# Substitutions in a minibinder against acireductone dioxygenase

The target was acireductone dioxygenase from Protostomia.

Target sequence: MVQAWYMNDDVSEENRQEELHLSPPEFIDLDQLYAKTGVLYWKINADDYEKDELYAKIRSDRGYSYQDNLELSRDRIADYEQKCKIFFTEHIHSDEEIRFVLNGSGYFDVRDHEDKWIRIKVEKNDLIVLPAGIYHRFTLDKKDYIKVIRLFVGEPVWTAINRPADDHPARVRYLQSKA

Starting binder sequence: NQVLKYLEKIQAKAERLVELLPEVIAAYEAGDEKKYEATAADFRRVGAEKIRVIRQLIDYLYVLKHGNGTTQELNQ

Modelled complex:
């Protein structure tokens, strides 16, 4: 089951792949996560998703017509360290970020409306949707592996807009939908 | 250049909308509800595609202005 928590704010390159709980830990359930951020979650069987009725319904209802795979592995990907650094740079997209984990695990960090980091642990069977305009970043956990399906409405252009981006239309629209 | 490529895509989507509109109107005027629903859905789909390309152009210009982003095929 997906888990989320408010992070320890003492983050570095040395510890970014740790869980980074506060003391004491402050867990956030899925209803609270949605209320605070707009992040959506479904559990889908990664071993049989092609015939899964819920997966098909999500794609149909939300218009996710595009699909590809991304596999992050230290020994299989050129420029692994550079790509990991790019992923961990705080940014927004103009579109939803939809990731369905087929194998492995990692962390999506998202800002709530008080600009606090929430760390979301994703693993096999987790389908997560980050809203357009949310400040976020990604890191692998210490297992250094994830394989995901990336979904998109139509042909993607994978534009990442690094913070500060407070005047970007997608950011403004995101904040208005939560106000 | 890349701006021109976006503008050409937007123009193509707009031209497609112009082609579809008479079909939607004709189906509505004929009372052909099934044909109306199908052609109206196509019209809305192409309209949504055009809006997405416009958003992509805006993002491209934003990154050029601020120097704060990437269009590479990377994800989190």
């Amino acid at each position: 089951m997906v888990q989320a928590w408010y992070m320890n704010d003492d983050v570095s390159e040395e510890n970014r792949q740790e869980e980074l709980h506060l003391s004491p830990p402050e867990f956030i359930d899925l209803d609270q996560l949605y209320a605070k951020t707009g992040v959506l979650y479904w559990k889908i069987n990664a071993d049989d998703y092609e015939k899964d009725e819920l997966y098909a319904k999500i794609r149909s209802d939300r218009g996710y017509s595009y699909q590809d795979n991304l596999e992050l592995s230290r020994d299989r990907i050129a420029d692994y360290e550079q790509k990991c650094k790019i992923f961990f740079t705080e940014h927004i997209h103009s579109d939803e970020e939809i990731r369905f984990v087929l194998n492995g695990s990692g962390y999506f960090d998202v800002r709530d409306h008080e600009d606090k980091w929430i760390r979301i642990k994703v693993e096999k069977n987790d389908l997560i949707v980050l809203p357009a305009g949310i400040y976020h970043r990604f890191t692998l956990d210490k297992k250094d592996y994830i394989k995901v399906i990336r979904l998109f409405v139509g042909e993607p252009v994978w534009t990442a807009i690094n913070r500060p981006a407070d005047d970007h239309p997608a950011r403004v629209r995101y904040l208005q939908s939560k106000a | 250049n890349q701006v021109l490529k976006y503008l050409e895509k937007i123009q193509a989507k707009a031209e497609r909308l112009v082609e579809l509109l008479p079909e939607v109107i004709a189906a509505y005027e004929a009372g052909d509800e099934k044909k109306y629903e199908a052609t109206a859905a196509d019209f809305r789909r192409v309209g949504a595609e055009k809006i997405r390309v416009i958003r992509q152009l805006i993002d491209y210009l934003y990154v050029l202005k601020h120097g704060n982003g990437t269009t590479q095929e990377l994800n989190q």

All structures and binding outcomes described here were predicted by computation, and none was measured in an experiment.

Step 1. Y62S, made in the starting design, was computed to be unfavorable. On the binder's second helix, Y62 had rested against target I161, D167 and H168 and formed a hydrogen bond with D167. The variant could not be placed reliably on the target, but serine was probably too short to replace the ring or reach as far with its hydroxyl. The starting design remained the incumbent, the best so far.

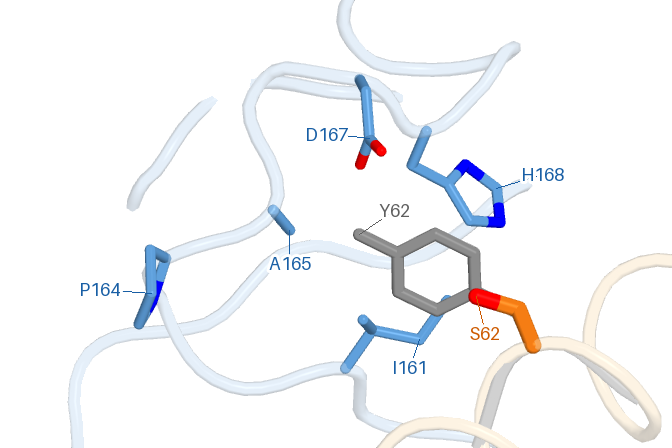
Y62S overlaid on the earlier pose, with the old side chain gray, the new one orange, and target residues including I161, D167 and H168 blue. Dashes in these pictures mark polar contacts in a single prediction; a bond that most other predictions lack is treated as absent in the text.

Step 2. D59T+Y62N was computed to be strongly unfavorable. Besides removing the tyrosine ring, it replaced binder D59, which had hydrogen-bonded to target S94 and H168 and touched I161. No dependable binding geometry emerged. Disturbing two neighboring helical turns plausibly cost more than disturbing one, although the share of each substitution was unknown. The incumbent stayed.

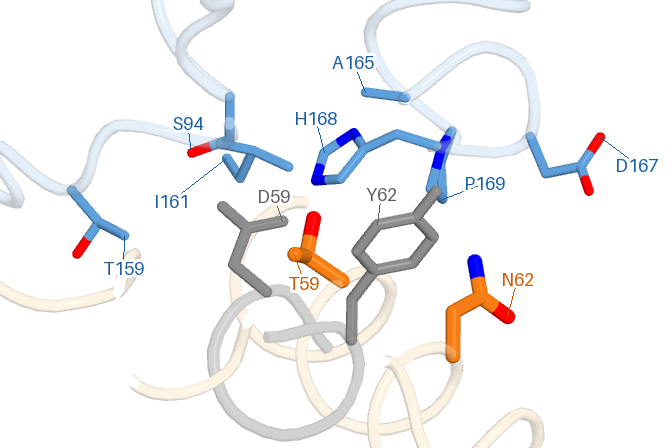
D59T+Y62N beside target S94, I161, D167 and H168.

Step 3. For R55M+V63K, the computed result was unfavorable. Binder R55 had sat near the like charge of target R173, while binder V63 had only grazed target T159 and I161. Methionine should have relieved the repulsion, but a lysine beside nonpolar I161 may have been costly. With the variant's placement uncertain, neither substitution could be blamed individually, and both were dropped.

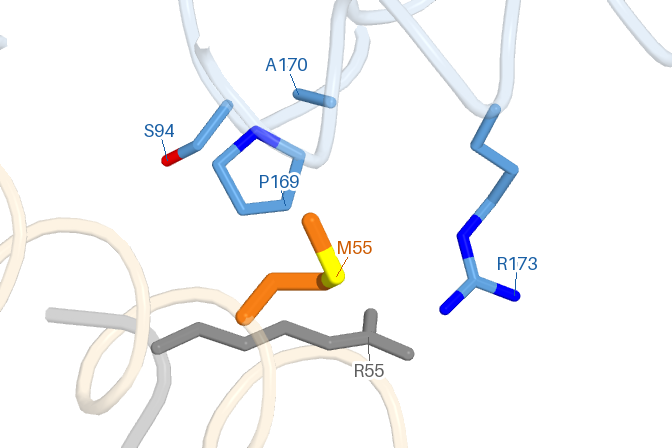
R55M with target S94, P169, A170 and R173.

Step 4. Q72D was computed to be favorable. In the loop following the binder's short strand, Q72 had made only glancing contact with target I86 and W158. Aspartate formed a salt bridge with target K83, and its backbone hydrogen-bonded to that of W158. Nearby, binder T71 gained a hydrogen bond to target T159, the backbone of binder E73 gained one to target R150, and binder L74 reached target I77. The charge pair seemed to have settled the whole segment, and this variant became the incumbent.

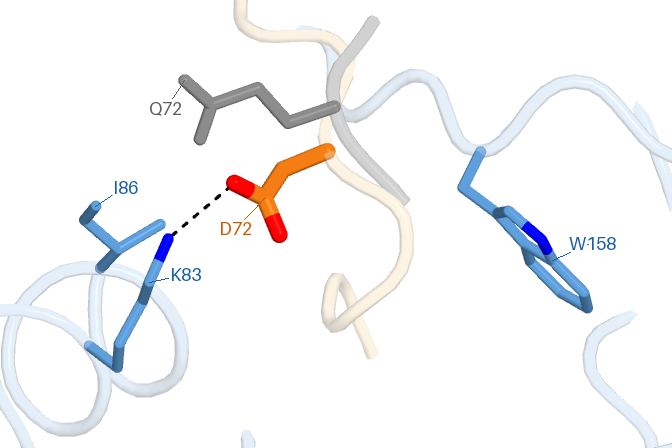
Q72D with target K83, I86 and W158.

Step 5. The pair Y62R+G69A was computed to be highly unfavorable. Arginine might have paired with target D167, but it lacked the aromatic ring that had lain against I161 and H168. Binder G69, in the strand, had lightly touched target A160, I161 and N162, and alanine may have restricted the backbone there. Without a trustworthy model of the complex, these explanations remained tentative. Neither substitution was kept.

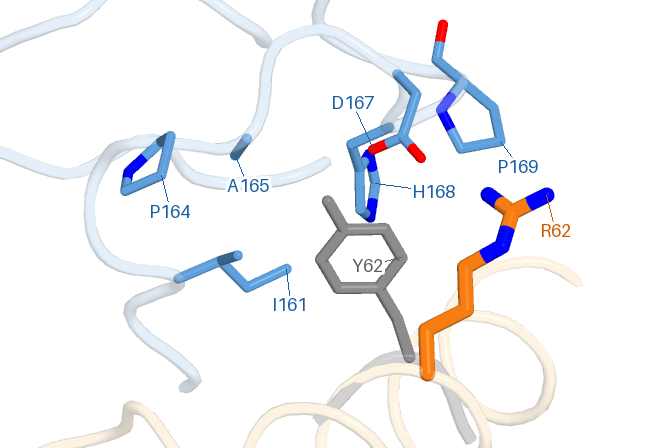
Y62R overlaid on the earlier pose, near target I161, D167 and H168.

Step 6. Q56N+T70M was computed to be about neutral. On the helix, the shorter N56 still touched target V157 but lost glutamine's hydrogen bond to the backbone of target E155. Binder M70 kept the backbone pairing with target A160 and added contact with I86, while binder T71 came against target W158. Gains and losses may have canceled, or each may have mattered little. The incumbent was unchanged.

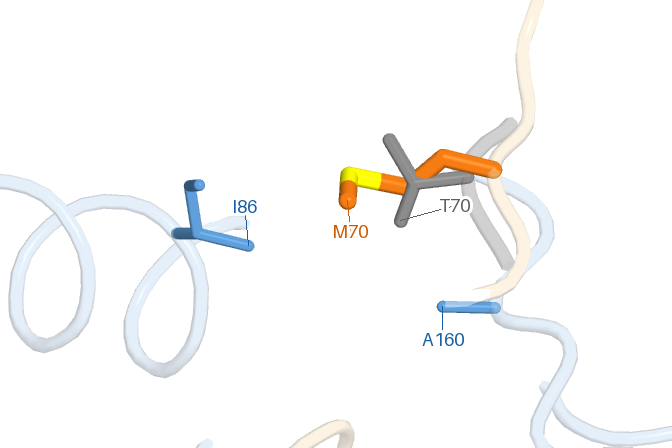
T70M beside target I86 and A160.

Step 7. With Q56F, the computed effect was unfavorable. The ring lay against target F152 and V157 but could not hydrogen-bond to E155. Since that bond had been dispensable in step 6, the likelier cost lay farther along the binder: T71 lost its bond to target T159, and D72 lost its links to target K83 and W158. The bulky ring may have shifted that segment, and Q56 was retained.

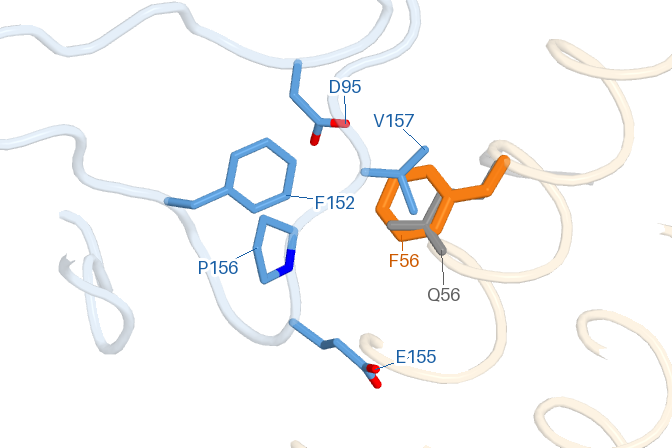
Q56F among target F152, E155, P156 and V157.

Step 8. Q56M+I58K was computed to be very unfavorable. Methionine preserved contact with target V157 but not the bond to E155. Binder I58 had leaned on target P169, whereas lysine found no lasting partner. Binder T71 and D72 also lost their hydrogen bonds to target T159 and W158. New packing by binder R55 and D59, and relief of the repulsion from target R173, evidently did not compensate. The two effects could not be separated, and the pair was discarded.

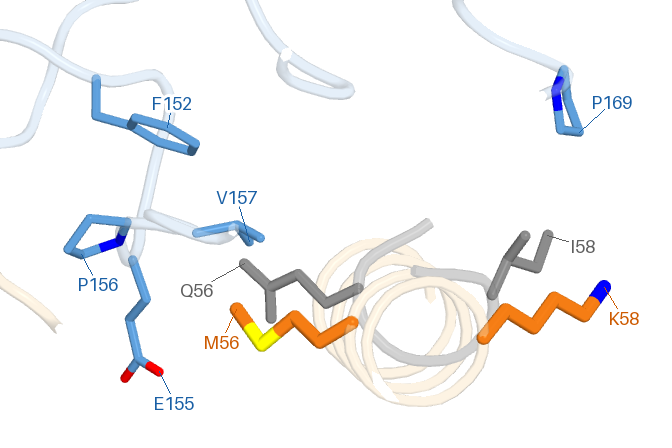
Q56M+I58K with target E155, V157 and P169.

Step 9. L74F made essentially no computed difference. In the binder's terminal loop, leucine had nestled against target I77, K83 and F87. Phenylalanine kept these contacts and also reached target L70, suggesting that this largely nonpolar patch accepted either hydrophobic side chain without rewarding extra size. The incumbent kept L74.

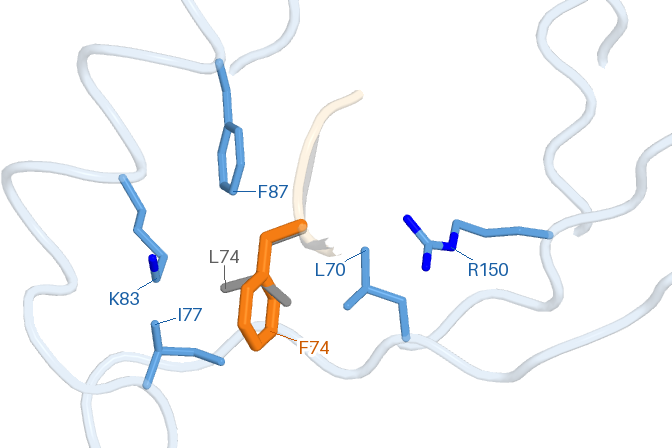
L74F among target L70, I77, K83 and F87.

Step 10. Together, A48L+I58E were computed to be favorable. Binder E58 maintained isoleucine's contact with target P169 and added a salt bridge to R173. Binder A48 had lacked a steady partner, and leucine only brushed target R62, G63 and V153. On the same helix, R44 gained a hydrogen bond to the backbone of target D61, and E49 engaged target S65 and V153, although binder R52 lost contact with target F152 and its bond to the V153 backbone. Charge complementarity at position 58 was a plausible explanation, consistent with the lysine result in step 8, but neither substitution was tested alone. Both entered the incumbent.

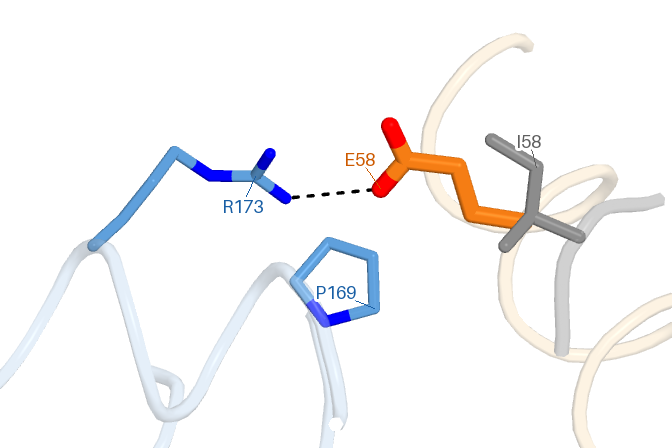
I58E beside target P169 and R173.

Step 11. E73T was computed to be unfavorable. This loop glutamate had lain along target W158 while its backbone hydrogen-bonded to target R150. Threonine scarcely reached W158, the bond to R150 disappeared, and binder Q76 lost a backbone hydrogen bond to target H91. A short, β-branched side chain may have changed the path of the binder's tail. E73 stayed.

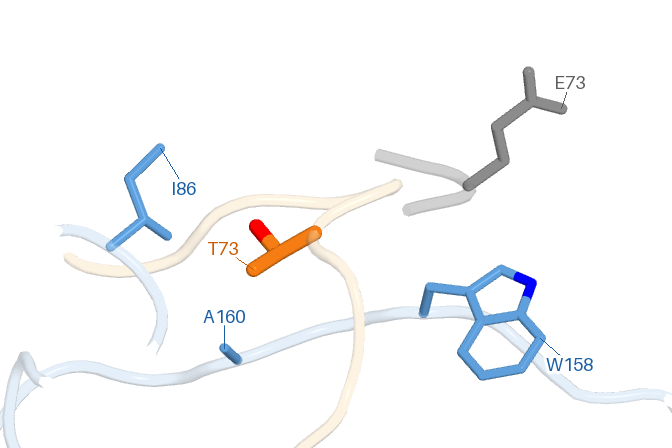
E73T, with the old binder overlaid on the new pose, near target I86, W158 and A160.

Step 12. The computed outcome of R52T was favorable. On the helix, arginine had formed a salt bridge with target D95, hydrogen-bonded to the S94 backbone and touched V153. Threonine instead sat against target F152 and bonded to the V153 backbone. Meanwhile, binder R55 stopped packing against target R173, met S94 and took over the D95 salt bridge, and binder D59 shifted its packing from target I161 to T159. The smaller residue apparently let a neighbor satisfy the charge while making contacts of its own. T52 was carried forward.

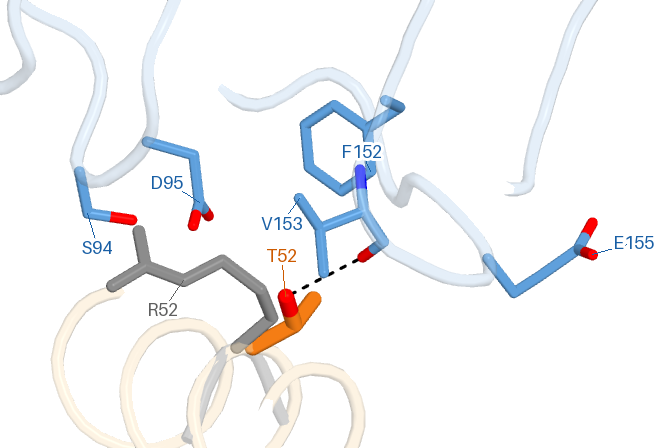
R52T with target S94, D95, F152 and V153.

Step 13. T70Q+Q76Y was computed to be roughly neutral. Binder position 70 again kept its backbone bond to target A160, as expected for an interaction that needs no particular side chain. The binder's terminal Q76 had contacted target F87 and F138, hydrogen-bonded to R99, and bonded through its backbone to H91, H93 and H136. Tyrosine added packing with target L70, L72 and F108 but gave up the bonds to H136 and R99; the latter passed to the backbone of binder N75. Nonpolar contact perhaps offset the polar losses, and the incumbent stood.

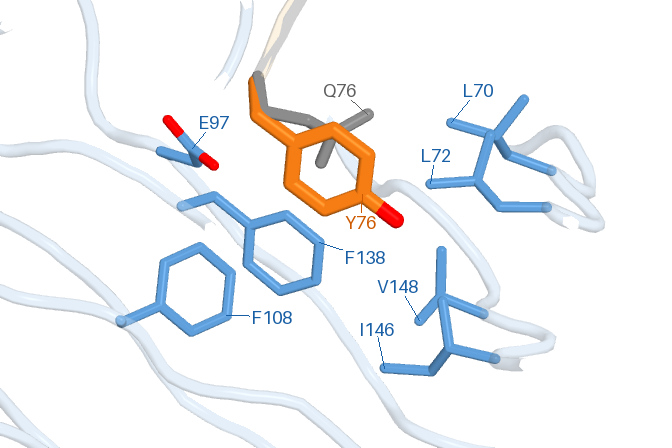
Q76Y among target L70, L72, F108 and F138.

Step 14. G69R was computed to be unfavorable. Where glycine had only skimmed target A160 and I161, arginine touched and hydrogen-bonded to T159, and binder H66 gained a bond to target D167. However, binder N68 lost its backbone pairing with target N162, and binder D59, despite added packing, lost its bond to target S94. Accommodating a side chain may have displaced more valuable interactions, so glycine remained.

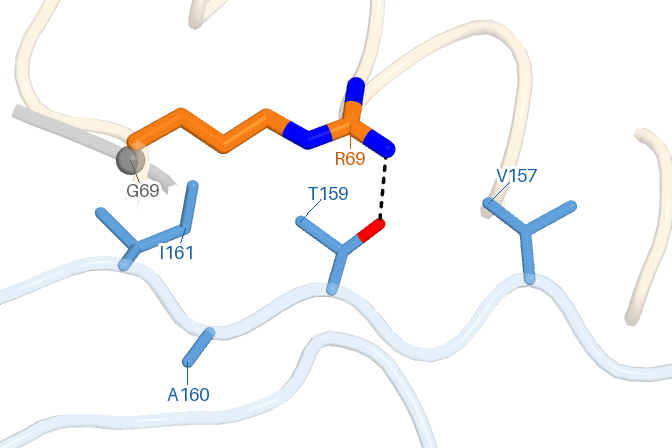
G69R beside target V157, T159, A160 and I161.

Step 15. For Q76K, the computed effect was unfavorable. Lysine kept none of glutamine's contacts with target F87, F138, R99 and the histidines, and merely grazed W158. The salt bridge between binder D72 and target K83 also vanished. A site containing R99 that had accommodated neutral glutamine and tyrosine may have been inhospitable to a positive charge. The substitution was not adopted.

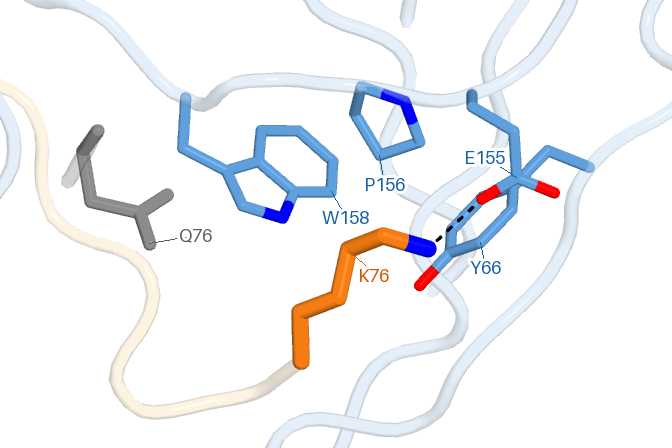
Q76K, with the old binder overlaid on the new pose, near target Y66, E155, P156 and W158.

The best design overall was the incumbent from step 12, carrying A48L+R52T+I58E+Q72D. It was computed to be far more favorable than the start, and its interface was predicted with confidence.

Final binder sequence: NQVLKYLEKIQAKAERLVELLPEVIAAYEAGDEKKYEATAADFRRVGLEKITVIRQLEDYLYVLKHGNGTTDELNQ

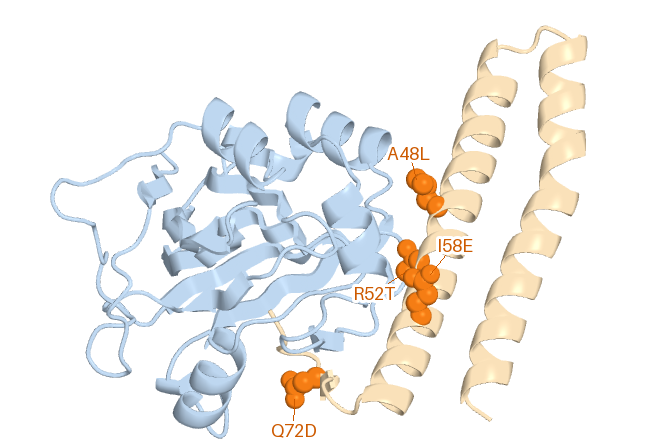
The final complex, with the target pale blue, the binder pale orange, and the side chains from A48L+R52T+I58E+Q72D as orange spheres.

Against this target, the predictions favored an interface shared by a helix, a short strand and a tail. On the binder's helix, they favored a compact threonine at 52 beside target F152 and V153, with binder R55 pairing with target D95. The best helix also had glutamate at 58 facing target R173 (introduced with leucine at 48), aspartate at 59 for target S94 and H168, and tyrosine at 62 against target I161, D167 and H168. Around the strand, backbone hydrogen bonds dominated, with glycine preferred at binder position 69 and latitude at 70. In the tail, the predictions favored aspartate at 72 opposite target K83, glutamate at 73 along target W158, leucine or phenylalanine at 74, and an uncharged glutamine or tyrosine at 76.

The predictions argued against losing the binder's ring at 62, adding one at 56, shortening 73 to threonine, or placing a positive side chain at 69, 76 and possibly 58. Extra local contact was not enough when established hydrogen bonds or salt bridges were lost elsewhere.